Q: The serine that normally carries the phosphopantetheine arm of a bacterial acyl carrier protein lies in the site for this 93-residue helical minibinder. What does the starting interface look like?

The target sequence: MTALLQEVTLLFREVFNDDELTLHAGTRAADVQGWDSLMHLNLIVALEKRFAIKFTTSEISRLKEDDQNIGTLVALIAAKKGSTR

The starting binder: SLEELISQLKDFIEIAEGAVKATKKVIKSGLSKATKRKKFDMLKAQSDKMDNALIENFAKSKDPEVVKLRERYERLLRELSKLLDELEEQVNN

Folding the sequences together gives this model.
Amino acid sequence: MTALLQEVTLLFREVFNDDELTLHAGTRAADVQGWDSLMHLNLIVALEKRFAIKFTTSEISRLKEDDQNIGTLVALIAAKKGSTR
Amino acid sequence: SLEELISQLKDFIEIAEGAVKATKKVIKSGLSKATKRKKFDMLKAQSDKMDNALIENFAKSKDPEVVKLRERYERLLRELSKLLDELEEQVNN
Repeated sequence: MTALLQEVTLLFREVFNDDELTLHAGTRAADVQGWDSLMHLNLIVALEKRFAIKFTTSEISRLKEDDQNIGTLVALIAAKKGSTR
Repeated sequence: SLEELISQLKDFIEIAEGAVKATKKVIKSGLSKATKRKKFDMLKAQSDKMDNALIENFAKSKDPEVVKLRERYERLLRELSKLLDELEEQVNN
């Protein structure tokens, strides 16, 4: 498990208040109990703060889509950290 | 695309509905001022994101379905703003 995936997992546990929550690259939003629309935006705000990044409106909406998973989220975070401004 | 814009707007309407419901819950709760302050800050940050999405993405289209959905979104954001003002008063006295 990559360091970034581990850091994201810890943030998810905090946001969802679930110390036993586990994430894999293939985990989708539908696989995580409690990941509704408000929790989604709460999670986005938390990720932006933790990693000092910004998500666009399109990225926020797409991250819940069926073809997206934790792997695509981690890759997006890494890309944004590497090309900050 | 128009299809993507409508989908995004529907997603943000659901978020706004949830934020209104959550803010009402916090207002009615017996939580401490410190805890309510923390929840206010998070809800305000979410509200700011929803306002930015309106300005940047949803306000420009003249498509009839987008216009109808945008009007609903705007009403939710106005309600949320009033609720956040109320919550802020609870935590600033």

A: The structures and all effects on binding are a model's computed estimates, and none is measured. That serine, target S37, hydrogen-bonds to E14 in the binder's first helix. Binder I15, Q46, K49 and M50 gather around target L41, and K49 forms a salt bridge with target E48. Binder F12 rests against target T57 and I60.

Q: The first step changes the binder by A53→V and N57→T. Does that weaken or strengthen the association?

A: It is predicted to strengthen it, so this becomes the running best. Both mutations lie in the second helix, facing target T57. Binder A53 only grazes that residue, whereas valine packs against it, and the new threonine keeps the asparagine's hydrogen bond and packing. Binder Q8 shifts from target S61 to T57, and K49 leaves target I60. Branched side chains may fit more snugly here, though neither mutation can be credited alone.

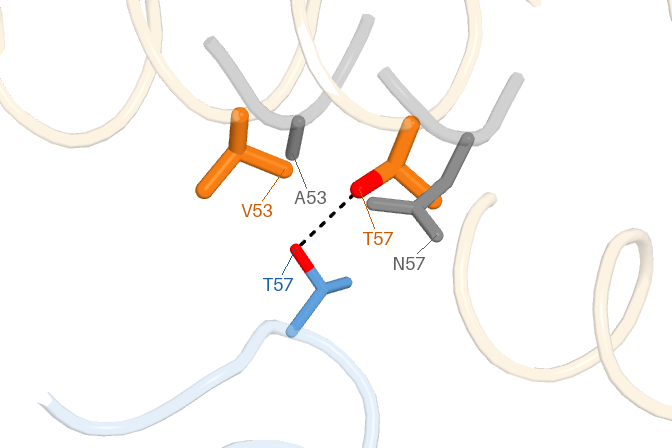
A53→V and N57→T beside target T57, with old side chains gray, new ones orange and target residues blue. Here and below, any dashes link polar atoms that lie close in one sampled model; the description keeps to bonds found in a majority of the models.

Q: If the binder carried F12→Q, would binding get stronger?

A: No, it is predicted to weaken sharply, and the running best stands. The phenylalanine, in the first helix, covers target T57 and I60. With glutamine, the model cannot place the binder reliably. A polar amide is probably a poor substitute for a broad, nonpolar ring on that patch.

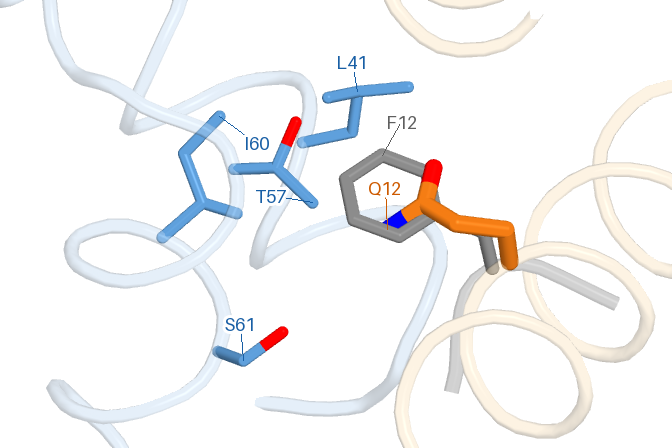
F12→Q with target L41, T57, I60 and S61.

Q: Do M50→F and T57→S make the association less stable?

A: Yes, far less stable in the prediction, so both are dropped. In the second helix, binder M50 lies against target L41, and binder T57 hydrogen-bonds and packs with target T57. The variant has no trustworthy binding position. A rigid ring may not fit where flexible methionine does, and serine lacks threonine's methyl group, but either could be responsible.

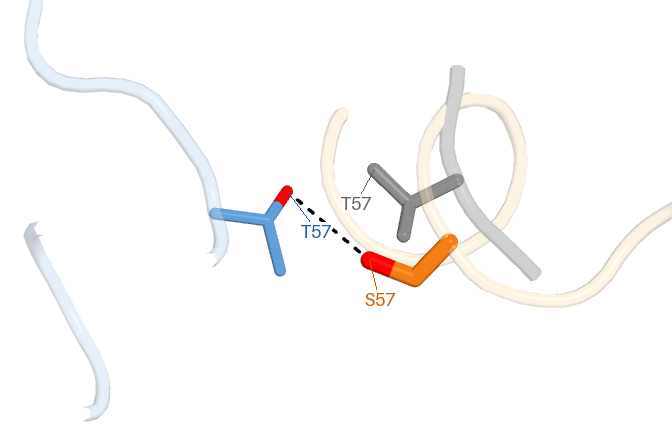
T57→S in the binder, beside target T57.

Q: Where does a variant with F12→K and K49→E stand relative to the running best?

A: Far behind in predicted binding, with no dependable pose, and it is discarded. Lysine puts a charge where the ring meets target T57 and I60. Binder K49, in the second helix, packs against target V45 and pairs with E48, which a glutamate would be expected to repel. Since F12 is also replaced, the cost of that charge reversal is unknown.

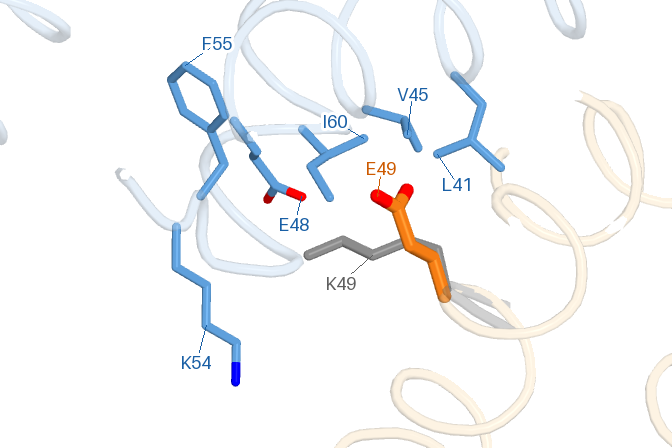
K49→E, laid onto the earlier design's pose, with target L41, V45, E48, K54, F55 and I60.

Q: What happens to binding with I55→D and E89→R?

A: Predicted binding increases, and both mutations join the running best. Position 55 in the second helix and position 89 in the third make no lasting contact with the target, before or after. Binder I15 newly reaches target L38, but the contacts do not explain how these mutations help.

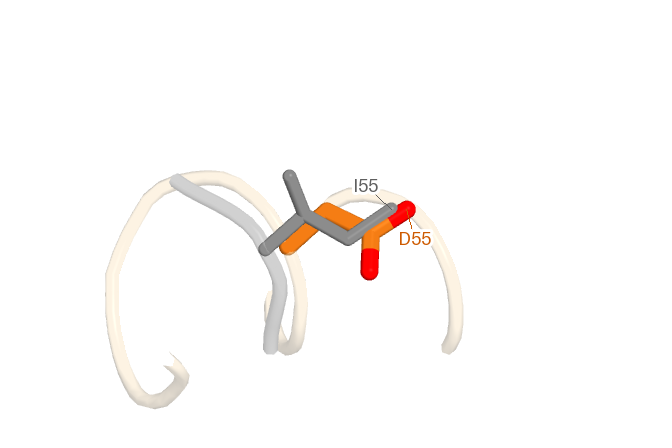
I55→D, with no target residue close enough to draw.

Q: Do D11→E and A22→P weaken or strengthen the association?

A: They weaken it greatly in the model, and neither is kept. Glutamate retains binder D11's hydrogen bond to target S61 and makes a salt bridge with K64. Proline, like alanine, just brushes target L38. However, binder E14 loses its hydrogen bond and packing with target S37. Proline may distort the first helix, which holds all these binder residues, though its effect is not isolated.

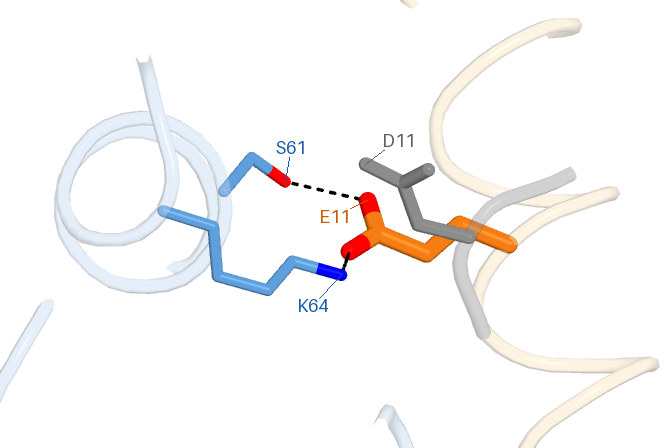
D11→E with target S61 and K64.

Q: With D11→A and F12→Y, would binding get stronger?

A: No, it is expected to be much weaker, and the running best is unchanged. The model finds no convincing arrangement for the complex. Alanine cannot make binder D11's hydrogen bond to target S61, and tyrosine adds a hydroxyl to the ring lying on target T57 and I60. Even that addition may be unwelcome, but the two effects cannot be separated.

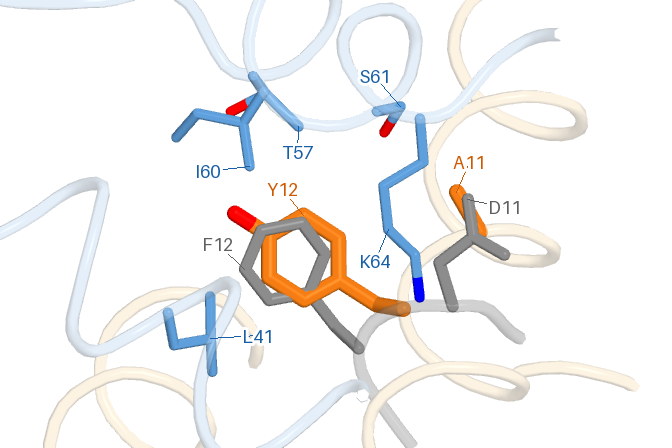
D11→A and F12→Y with target L41, T57, I60, S61 and K64.

Q: Does Q46→V make the association less stable?

A: No, the modelled association becomes much more stable, giving a new running best. Glutamine in the second helix touches target L38, L41 and N42, and valine keeps L41 and N42. Binder F12 and K49 now pack against target L41 as well, and binder E56 forms a salt bridge with target K54. Replacing a polar amide with a nonpolar side chain probably suits this leucine-rich surface and lets the neighbors settle around it.

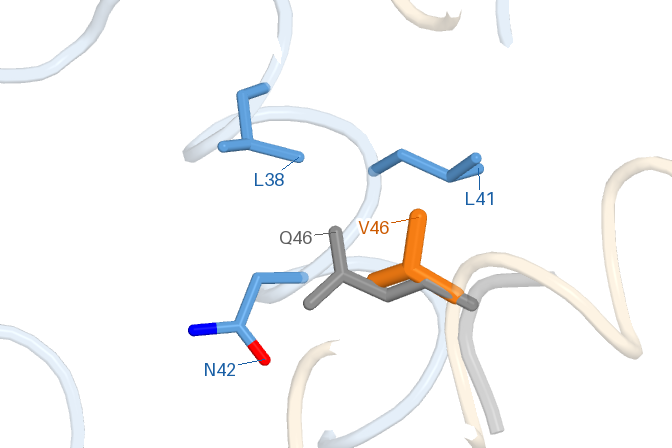
Q46→V with target L38, L41 and N42.

Q: Where does A19→I stand against the running best?

A: Far behind in predicted binding, so alanine stays. This first-helix alanine scarcely reaches target L38, while isoleucine packs against L38 and L41. Binder M42 and L43 also meet target L38, and Q8 meets target S58. But binder F12 loses target L41, and E14 comes away from target S37. The added bulk seems to shift the binder, trading established contacts for less useful ones.

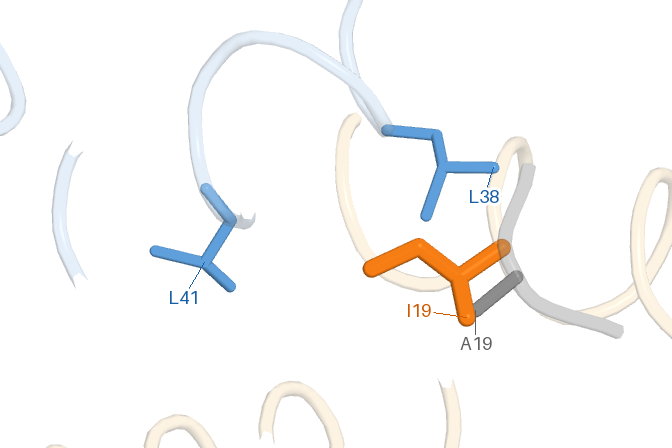
A19→I with target L38 and L41.

Q: What happens to binding with G18→S?

A: Predicted binding stays put, and glycine is retained. It sits in the first helix, lightly touching target L38. Serine hydrogen-bonds to target S37, but binder E14 loses its own bond to that residue, so the exchange plausibly cancels out.

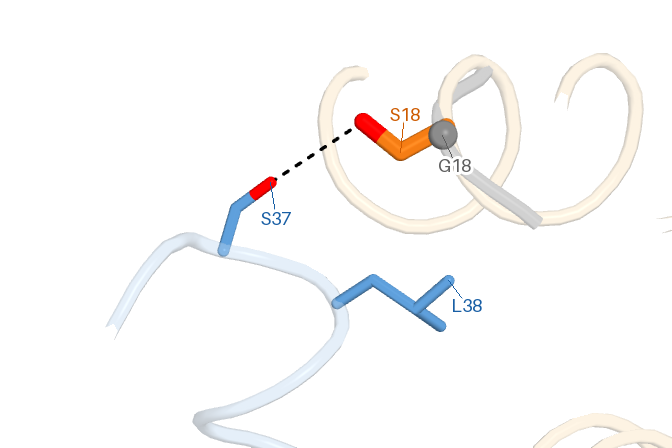
G18→S with target S37 and L38.

Q: Does Q8→S weaken or strengthen the association?

A: It is predicted to weaken it, and the running best stands. Glutamine reaches from the first helix to pack against target T57, while the shorter serine hydrogen-bonds to target S61 instead. Binder V46 gains contact with target L38, but the hydrogen bond between binder T57 and target T57 disappears. Glutamine's length may help hold that end of the interface together.

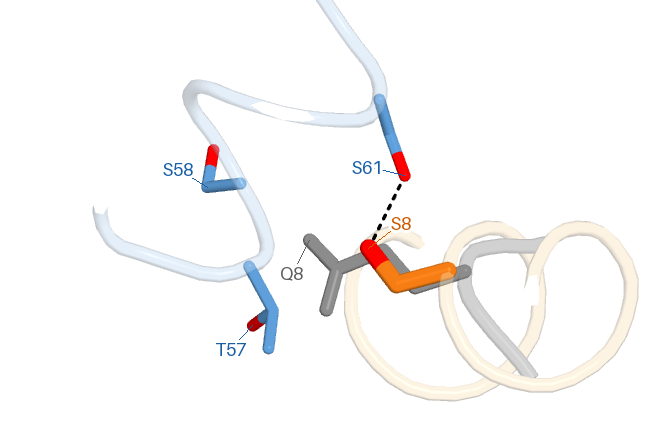
Q8→S with target T57, S58 and S61.

Q: If the binder carried D41→N, would binding get stronger?

A: No, it is expected to stay about the same, so the mutation is not adopted. Neither side chain at this second-helix position engages the target consistently, which may be why removing the charge matters little.

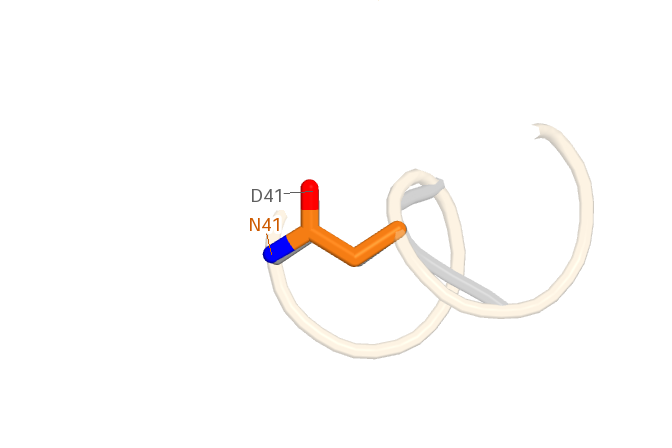
D41→N, with no target residue near enough to show.

Q: Does V46→L make the association less stable?

A: No, computed stability is about the same, and valine remains. Leucine keeps the contacts with target L41 and N42 and extends to L38 and V45. Nonpolar character appears to matter more here than the extra reach.

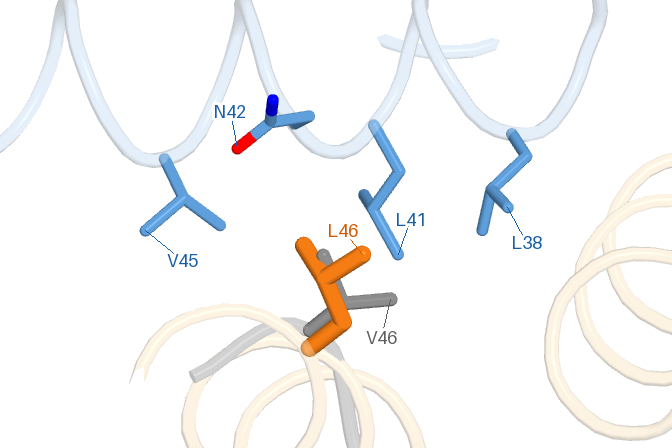
V46→L with target L38, L41, N42 and V45.

Q: Where does a variant with V46→P and V53→A stand?

A: Behind the running best in predicted binding, so it is set aside. Proline keeps target L41 and trades N42 for L38, while position 53 only skims target T57 with either side chain in this comparison. Binder Q8 gains a hydrogen bond to target T57 and touches S58. However, the binder loses F12's packing on target L41, E56's salt bridge and its own T57's hydrogen bond. Proline may disturb the second helix, although the alanine could contribute.

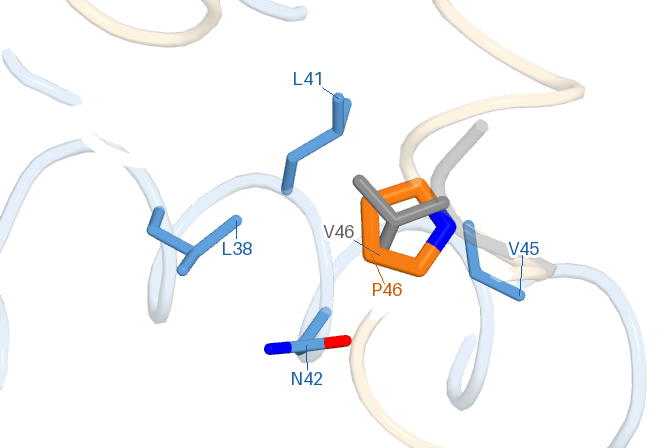
V46→P with target L38, L41, N42 and V45.

Q: What happens to binding with A22→K and M42→E?

A: It stays level in the prediction, and neither is carried forward. Lysine in the first helix packs against target L38, which alanine hardly reaches. Glutamate in the second keeps methionine's contact with target N42 and adds a hydrogen bond. Any benefit may be offset by the cost of drawing charged groups out of water.

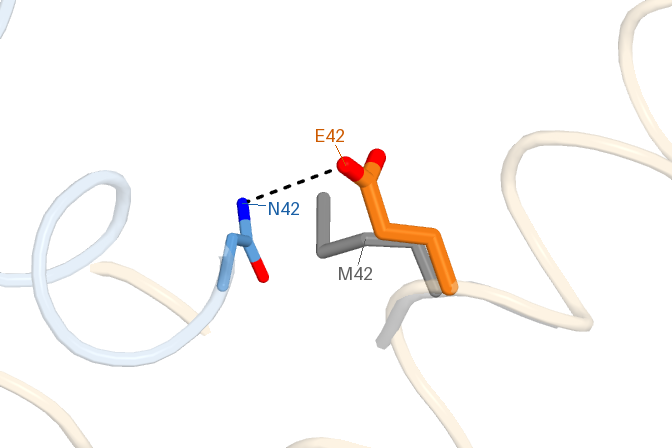
M42→E with target N42.

Q: Do E56→P and T57→A weaken or strengthen the association?

A: The model has them weakening it, so both are left out. Binder E56 gives up its salt bridge with target K54, and binder T57 its hydrogen bond and packing with target T57. Neither replacement holds a contact. Binder V53 gains a backbone hydrogen bond to target T57 and V46 reaches target L38, apparently without compensating. Proline may also strain the second helix.

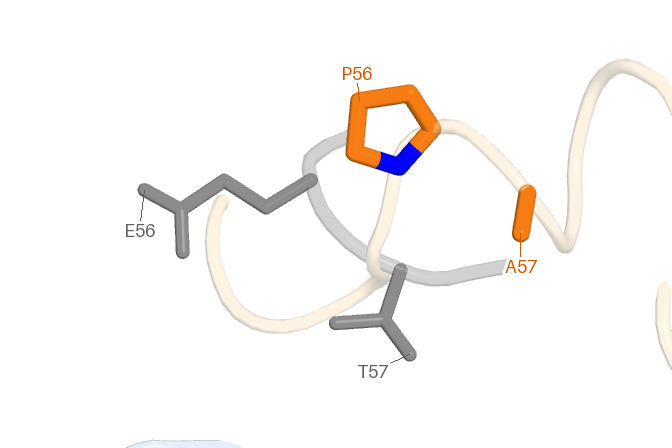
E56→P and T57→A, with the old binder laid onto the new pose and no target residue close enough to draw.

Q: Which design is best overall?

A: The one carrying Q46→V, A53→V, I55→D, N57→T and E89→R. It is predicted to bind far better than the start, with a confidently modelled interface.

Its sequence: SLEELISQLKDFIEIAEGAVKATKKVIKSGLSKATKRKKFDMLKAVSDKMDNVLDETFAKSKDPEVVKLRERYERLLRELSKLLDELERQVNN

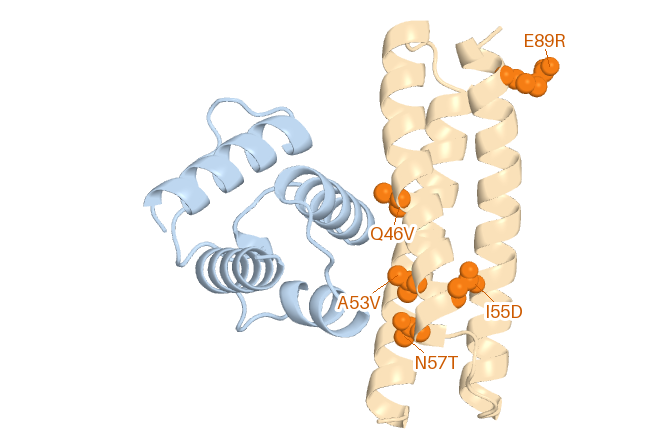
The whole final complex, with the target pale blue, the binder pale orange and side chains that differ from the start as orange spheres.

Q: What does this target want from a binder?

A: The predictions favor nonpolar cover for target L41, supplied by binder F12, I15, V46, M50 and the aliphatic stretch of K49. Position 46 does about equally well with valine or leucine. Position 12 favors phenylalanine, which also spans target T57 and I60. Target T57 suits a long side chain at binder position 8 and a threonine at 57 that both packs and hydrogen-bonds.

Around this center, the favored design pairs binder E14 with target S37, D11 with target S61 and K64, K49 with target E48, and E56 with target K54, though these pairings are not tested singly. The predictions argue against a polar replacement for F12, bulk at 19 and shortening Q8, and, less directly, against proline in the contacting helices. They give little reward to a new contact that displaces an established one.